Target, a putative acetyltransferase: MSKEINIRPFIQKDFQRLCQIHDPARQEELDLANLSEAFIPLSIAADREGLFDYQILVAEMEGFVVGFVAFTDDELAWLYVDREYSRLGIGTSLVNVVLKKMHEPISIEVLNGNTPALNFYQKFGFEIVKTESGQMPGNEEFSVTVHILRK

Starting design, a 76-residue minibinder: QDPDPRDMTRAEARAYYAWLQDEIAFLAREIARLEEAGEEGSPYYAFAQHTLARYRRLRRLFRRALFISQHYFAND

The two are predicted to dock like this:
Amino acid sequence: MSKEINIRPFIQKDFQRLCQIHDPARQEELDLANLSEAFIPLSIAADREGLFDYQILVAEMEGFVVGFVAFTDDELAWLYVDREYSRLGIGTSLVNVVLKKMHEPISIEVLNGNTPALNFYQKFGFEIVKTESGQMPGNEEFSVTVHILRK
Amino acid sequence: QDPDPRDMTRAEARAYYAWLQDEIAFLAREIARLEEAGEEGSPYYAFAQHTLARYRRLRRLFRRALFISQHYFAND
């Protein structure tokens, strides 16, 4: 246990760092779902998909932002961890903090094919309740299939 | 009283969502204009800020009802 993870609110100067975290991780997420061509960088997706409509927390280690989560009272909508800071418990720390602020029932949608995400959320007591297909906002050309998890 | 996407057809909810997009963009421009003009203390600025916050909450609710929008990756 060498470094403390500090969770704090997002500030606008973090945004470029969020792009650096998001873009490689989102590409890998989409690859798992065979949706590689659906990729949109955060610099564009933030507006199209309304990232700033959510409450946003960031995780830092020694003042360096390494992950973020976006949520409301009942939706965990965005969660990304810097791929170079994997397996340090950053995602777990972010989820633990936001679950204390949220109200059950809580919903999460996970892309079909993203088995690591399913395994991760199941550790917190989320269960798959449905599988649905639909379109992404601002990227409606692509049909996507998601597992809807609830706790 | 705020509209509820569950009380609408899908076509109605999509039209309202498009209207929200336009209204949010307008209010964001108005707030920026008032800030440049030094009018942060005006009643209109307060109204615009409150209305923008309300419309962003509504946009989020309608987006969730209309679309698949989950973004997740953590390799923990």

The binder's second helix faced an acidic patch around target Glu49, Asp53 and Asp74. The loop after it ran along target residues 134–140, a short binder strand (71–73) paired with the target strand carrying Leu79 and Val81, and the binder's tail reached target residues 86–92. All structures, gains, losses and ties described here were computed, not measured.

## Mutant 1: I68N

Following I68N, the binder was predicted to bind more strongly. In the binder's loop, Ile68 had rested against target Gly134, Val144 and Val146. Asn68 kept the Val146 contact and the backbone pairing with Gln135, and added hydrogen bonds to Glu109, Glu132 and the Gly134 backbone. A small amide probably suited this acidic edge better than a hydrocarbon did. I68N entered the parent sequence.

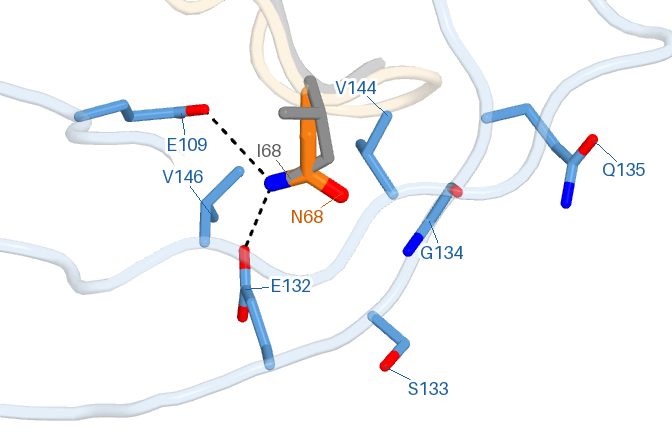
I68N near target Glu109, Glu132 and Gly134, with the old side chain gray, the new one orange and target residues blue. Here and below, any dashes link polar atoms that lie close in one sampled model; the text follows the consensus of the predictions, so the two can differ.

## Mutant 2: H71Y

Swapping in H71Y gave a much weaker predicted binder. His71, on the binder strand, had hydrogen-bonded to target Glu49 and Tyr80 and lain against Trp78. The mutant could not be placed reliably, so its contacts were unknown, but tyrosine may have been too long to reproduce the imidazole's bonds. His71 stayed.

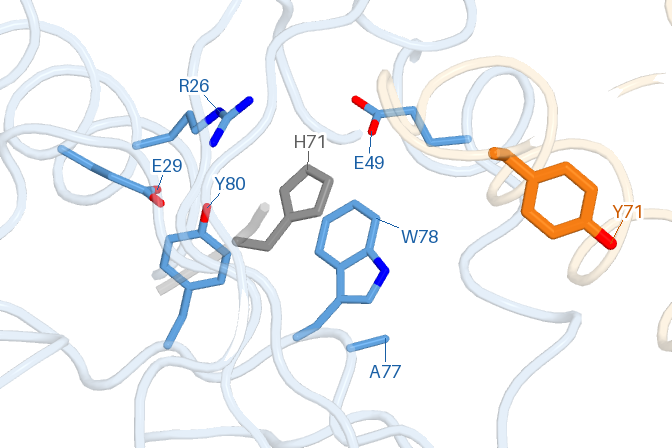
H71Y, laid onto the earlier design's pose, beside target Glu49, Trp78 and Tyr80.

## Mutant 3: F67L

The computed effect of F67L on binding was strongly unfavorable. The ring of binder Phe67 had covered target Gln135, Met136, Pro137 and Glu140, whereas the leucine mutant had no dependable binding mode. Leucine is also hydrophobic, which suggested that this stretch needed a broad, flat face. The mutation was dropped.

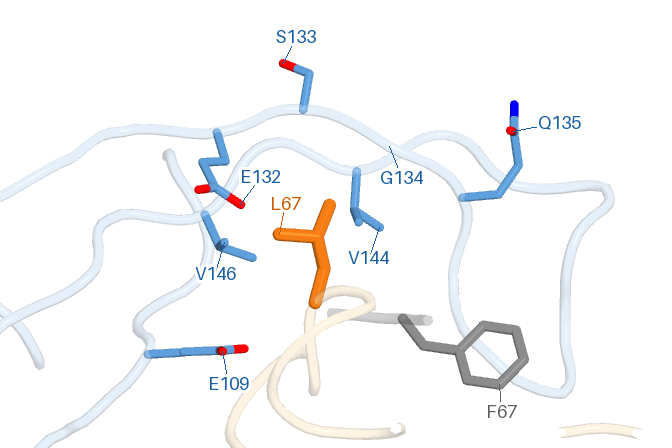
F67L with target Glu132, Gly134, Gln135 and Val144.

## Mutant 4: R63A

For R63A, the modelled effect was a large loss of binding. From the second helix, Arg63 had formed a salt bridge with target Asp53, hydrogen-bonded to the Glu49 backbone and touched Pro137. Alanine has neither the reach nor the charge for this, which may be why no convincing complex emerged. Arg63 was retained.

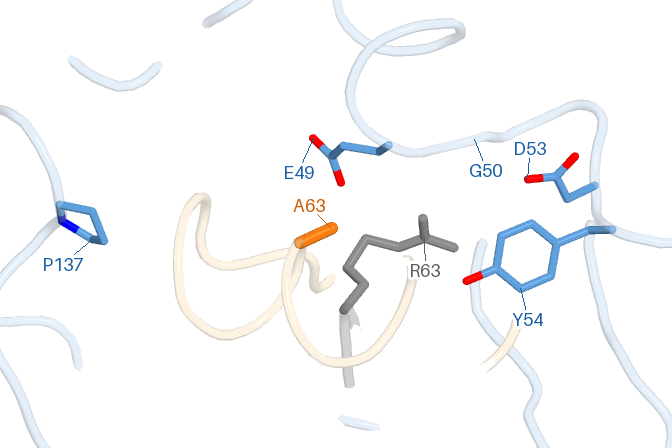
R63A facing target Glu49, Asp53 and Pro137.

## Mutant 5: Q70L

Owing to Q70L, the predicted complex weakened sharply. In the binder's loop, Gln70 had lain against target Glu109, Val110, Leu111 and Val146, its backbone bonded to Arg26. Those largely nonpolar neighbors might have seemed to suit leucine, yet the mutant's placement was uncertain. Branched bulk or lost polarity could have been responsible. The parent sequence was unchanged.

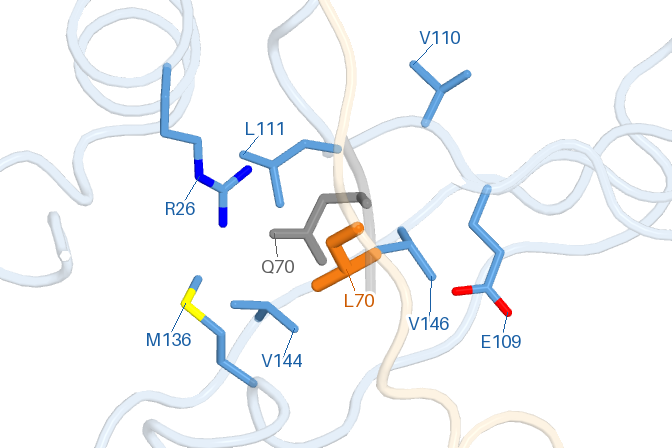
Q70L among target Arg26, Glu109, Leu111 and Val146.

## Mutant 6: R14Q

Computed for R14Q: essentially unaltered binding. Arg14, on the first helix, had formed a salt bridge with target Glu140. Gln14 made no lasting contact, while binder Arg10 gained a hydrogen bond to target Gln135. The bridge apparently contributed little, or the new bond offset its loss. R14Q was not carried forward.

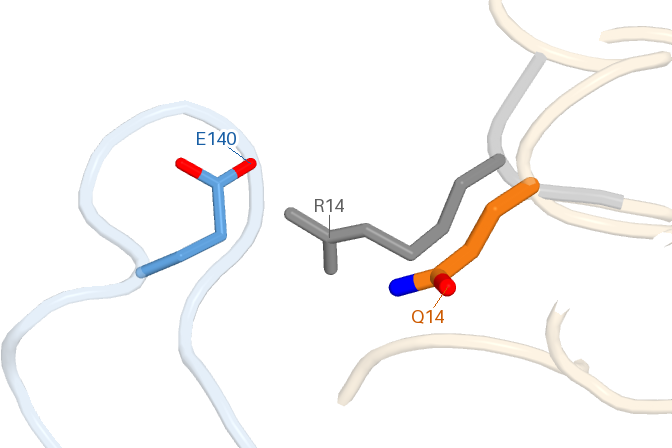
R14Q near target Glu140.

## Mutant 7: Q70M

Following Q70M, the binder was expected to bind far more weakly. Methionine is unbranched and close to glutamine in length, yet it gave no trustworthy placement where Gln70 had met target Glu109, Leu111 and Val146. Branching alone therefore seemed a poor explanation for the leucine result, and the loss of a polar group a likelier one. Gln70 remained.

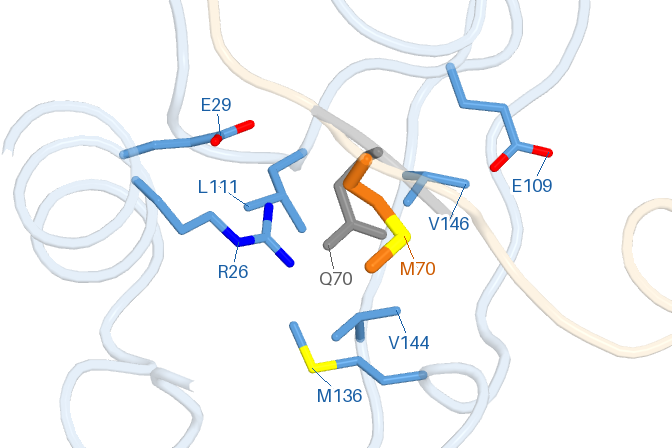
Q70M with target Arg26, Glu29, Glu109 and Leu111.

## Mutant 8: F73E

With F73E swapped in, the design became a much weaker binder in the model. Phe73 had nestled among target Ala25, Glu28, Glu29, Tyr80 and Arg83, while its backbone paired with Leu79 and Val81. The mutant found no reliable position. Glutamate removed the ring and probably brought negative charge too near Glu28 and Glu29, despite the neighboring arginine. It was rejected.

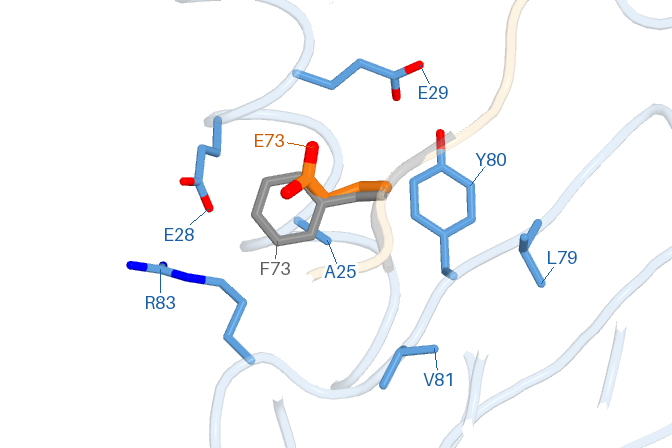
F73E among target Ala25, Glu28, Glu29, Tyr80 and Arg83.

## Mutant 9: R60V

The predicted effect of R60V was strongly favorable. On the second helix, Arg60 had leaned on target Tyr54 and Thr72 without forming a salt bridge. Val60 sat against Asp53 and Tyr54. A compact nonpolar group may have fitted the tyrosine without the cost of confining a long, charged chain, though so modest a change in contacts did not explain the size of the gain. R60V joined I68N in the parent sequence.

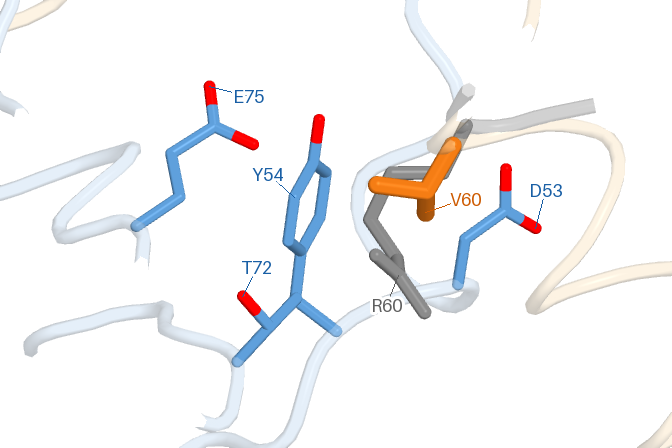
R60V beside target Asp53, Tyr54 and Thr72.

## Mutant 10: R63I

For R63I, the computed effect on binding was severely unfavorable. In the parent sequence, Arg63 bonded to target Asp53, Tyr54 and the Glu49 backbone. Isoleucine, like alanine, left the complex poorly defined. Nonpolar bulk apparently could not replace the guanidinium group's charge and hydrogen bonds, and Arg63 stayed.

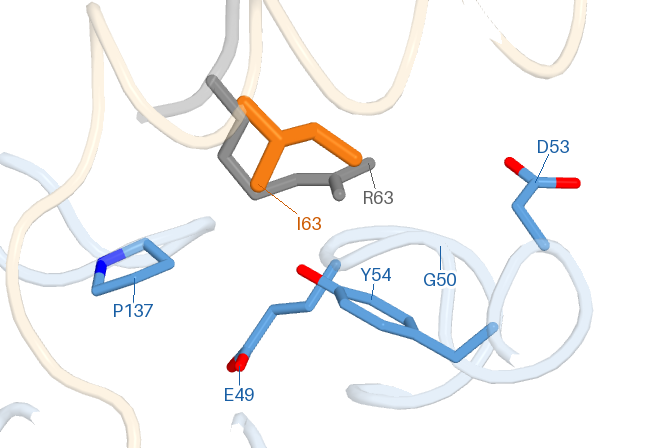
R63I facing target Glu49, Asp53, Tyr54 and Pro137.

## Mutant 11: V60T

Owing to V60T, the modelled complex became much weaker. Thr60 left target Asp53 and Tyr54 and only grazed Glu75. The binder shifted: its Arg56 and Arg59 lost their salt bridges to Asp53, while its Arg14 and Gln21 found target Asp47 and the Asp53 backbone, respectively. Threonine is nearly valine's shape, so the position seemed to need nonpolar character as well as compactness. Val60 was kept.

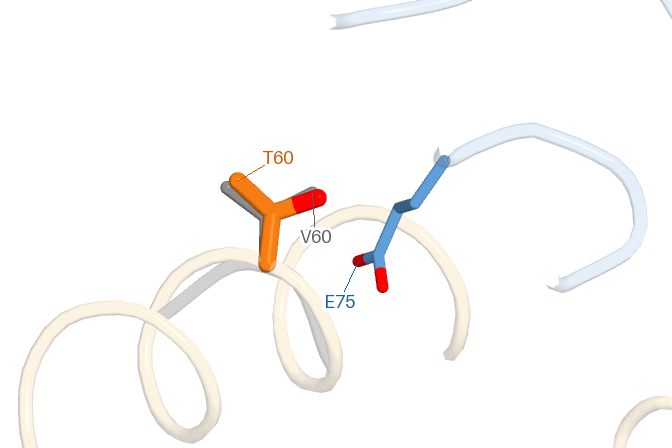
V60T near target Glu75, with the old binder laid onto the new pose.

## Mutant 12: N68W

Computed for N68W: far weaker binding. Trp68 spread over target Glu109, Glu132, Gly134, Val146 and Ile148 but lost the hydrogen bonds of Asn68, including the backbone pairing with Gln135. Elsewhere, bonds from binder Arg63 to target Tyr54 and from binder Asp76 to the target Ile90 backbone disappeared. As with isoleucine, packing seemed worth less here than polar bonding. Asn68 remained.

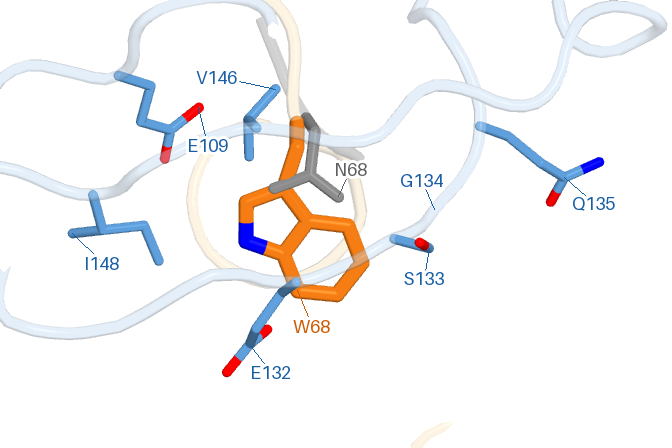
N68W against target Glu109, Glu132, Val146 and Ile148.

## Mutant 13: Q70S

Following Q70S, the binder was predicted to hold the target more tightly. Gln70 had packed against target Glu109, Leu111 and Val146. Ser70 gave up Val146 but touched Val110, kept the backbone bond to Arg26, and gained hydrogen bonds to Glu29 and the backbones of Glu109 and Leu111. The backbone of binder His71 also bonded to target Glu29. A small hydroxyl apparently satisfied polar groups that leucine and methionine could not. Q70S was added to the parent sequence.

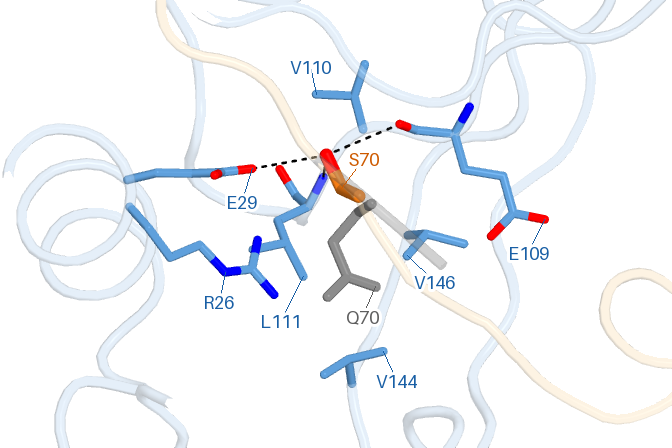
Q70S among target Arg26, Glu29, Glu109 and Leu111.

## Mutant 14: R64Y

Swapping in R64Y left a far weaker predicted binder. Arg64, on the second helix, had formed a salt bridge with target Asp74, touched Glu75 and hydrogen-bonded to Ser107. No credible arrangement was found with tyrosine, whose rigid, neutral ring was probably a poor match for this acidic loop. Arg64 was retained.

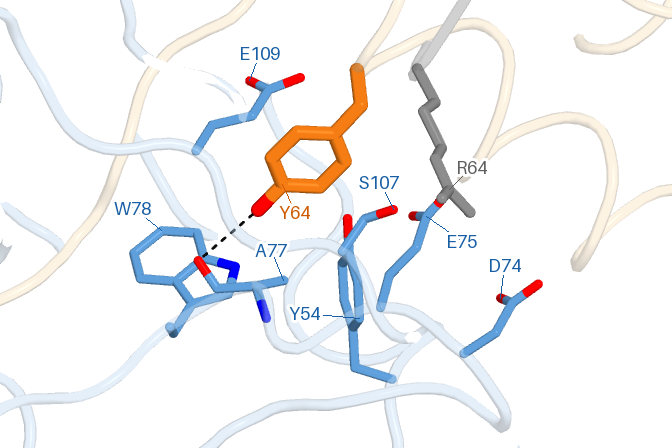
R64Y near target Asp74, Glu75 and Ser107.

## Mutant 15: F67Y

The modelled effect of F67Y was about neutral. Tyr67 covered the same target residues as Phe67 and added a hydrogen bond to Glu140, while binder Arg14 gained one to target Gln135. Taken with the leucine result, this suggested that the aromatic ring mattered and the hydroxyl added little. The parent sequence kept Phe67.

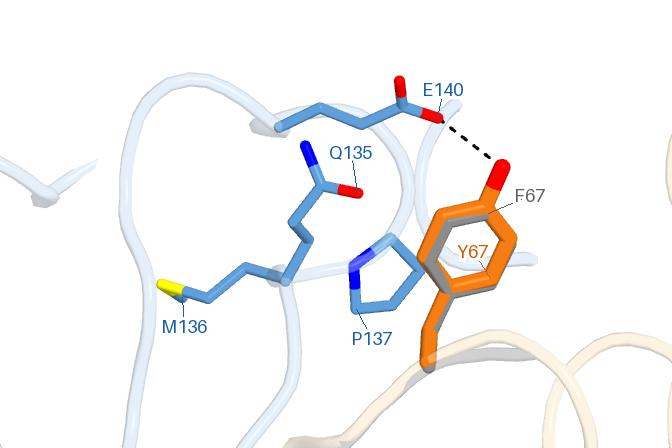
F67Y over target Gln135, Met136, Pro137 and Glu140.

## Mutant 16: R59M

Owing to R59M, the predicted complex weakened greatly. Arg59, on the second helix, had made a salt bridge with target Asp53, and the mutant could not be positioned with confidence. Methionine retains much of arginine's length, so the missing charge was the likely cause. The mutation was discarded.

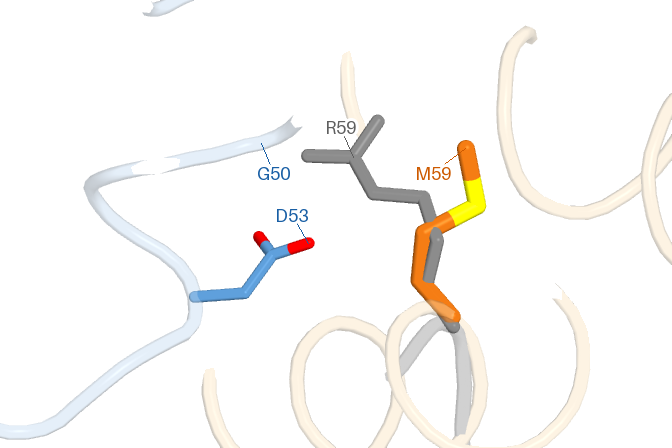
R59M, laid onto the earlier design's pose, near target Gly50 and Asp53.

## The resulting design

The best design carried R60V, I68N and Q70S. Its interface was modelled with confidence, and it was predicted to bind far better than the starting design.

Final sequence: QDPDPRDMTRAEARAYYAWLQDEIAFLAREIARLEEAGEEGSPYYAFAQHTLARYRRLRVLFRRALFNSSHYFAND

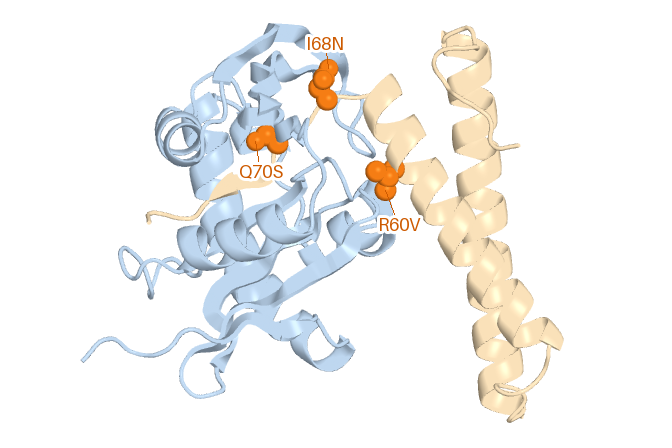
The whole final complex, with the target pale blue, the binder pale orange and the side chains that differ from the start as orange spheres.

## What the target favored

On the binder's second helix, the predictions favored arginine at 59 and 63, facing target Asp53, and at 64, facing Asp74. Every uncharged replacement tried there fared badly, whereas the first helix's salt bridge to target Glu140 appeared dispensable. Position 60, against target Tyr54, did best with compact, nonpolar valine rather than arginine or threonine.

In the loop, the predictions favored an aromatic ring at 67 over target residues 135–137, and small hydrogen-bonding side chains just beyond it: asparagine at 68 for target Glu109 and Glu132, and serine at 70 for Glu29 and the nearby target backbone. Bulky hydrophobic residues at 68 or 70 were best avoided, even with valine and leucine close by on the target.

On the strand paired with target Leu79 and Val81, the predictions favored histidine over the larger tyrosine at 71, and phenylalanine over an acidic residue at 73. Binder Tyr72 and Asp76 also made extensive contacts but were never varied, so their preferences remained untested.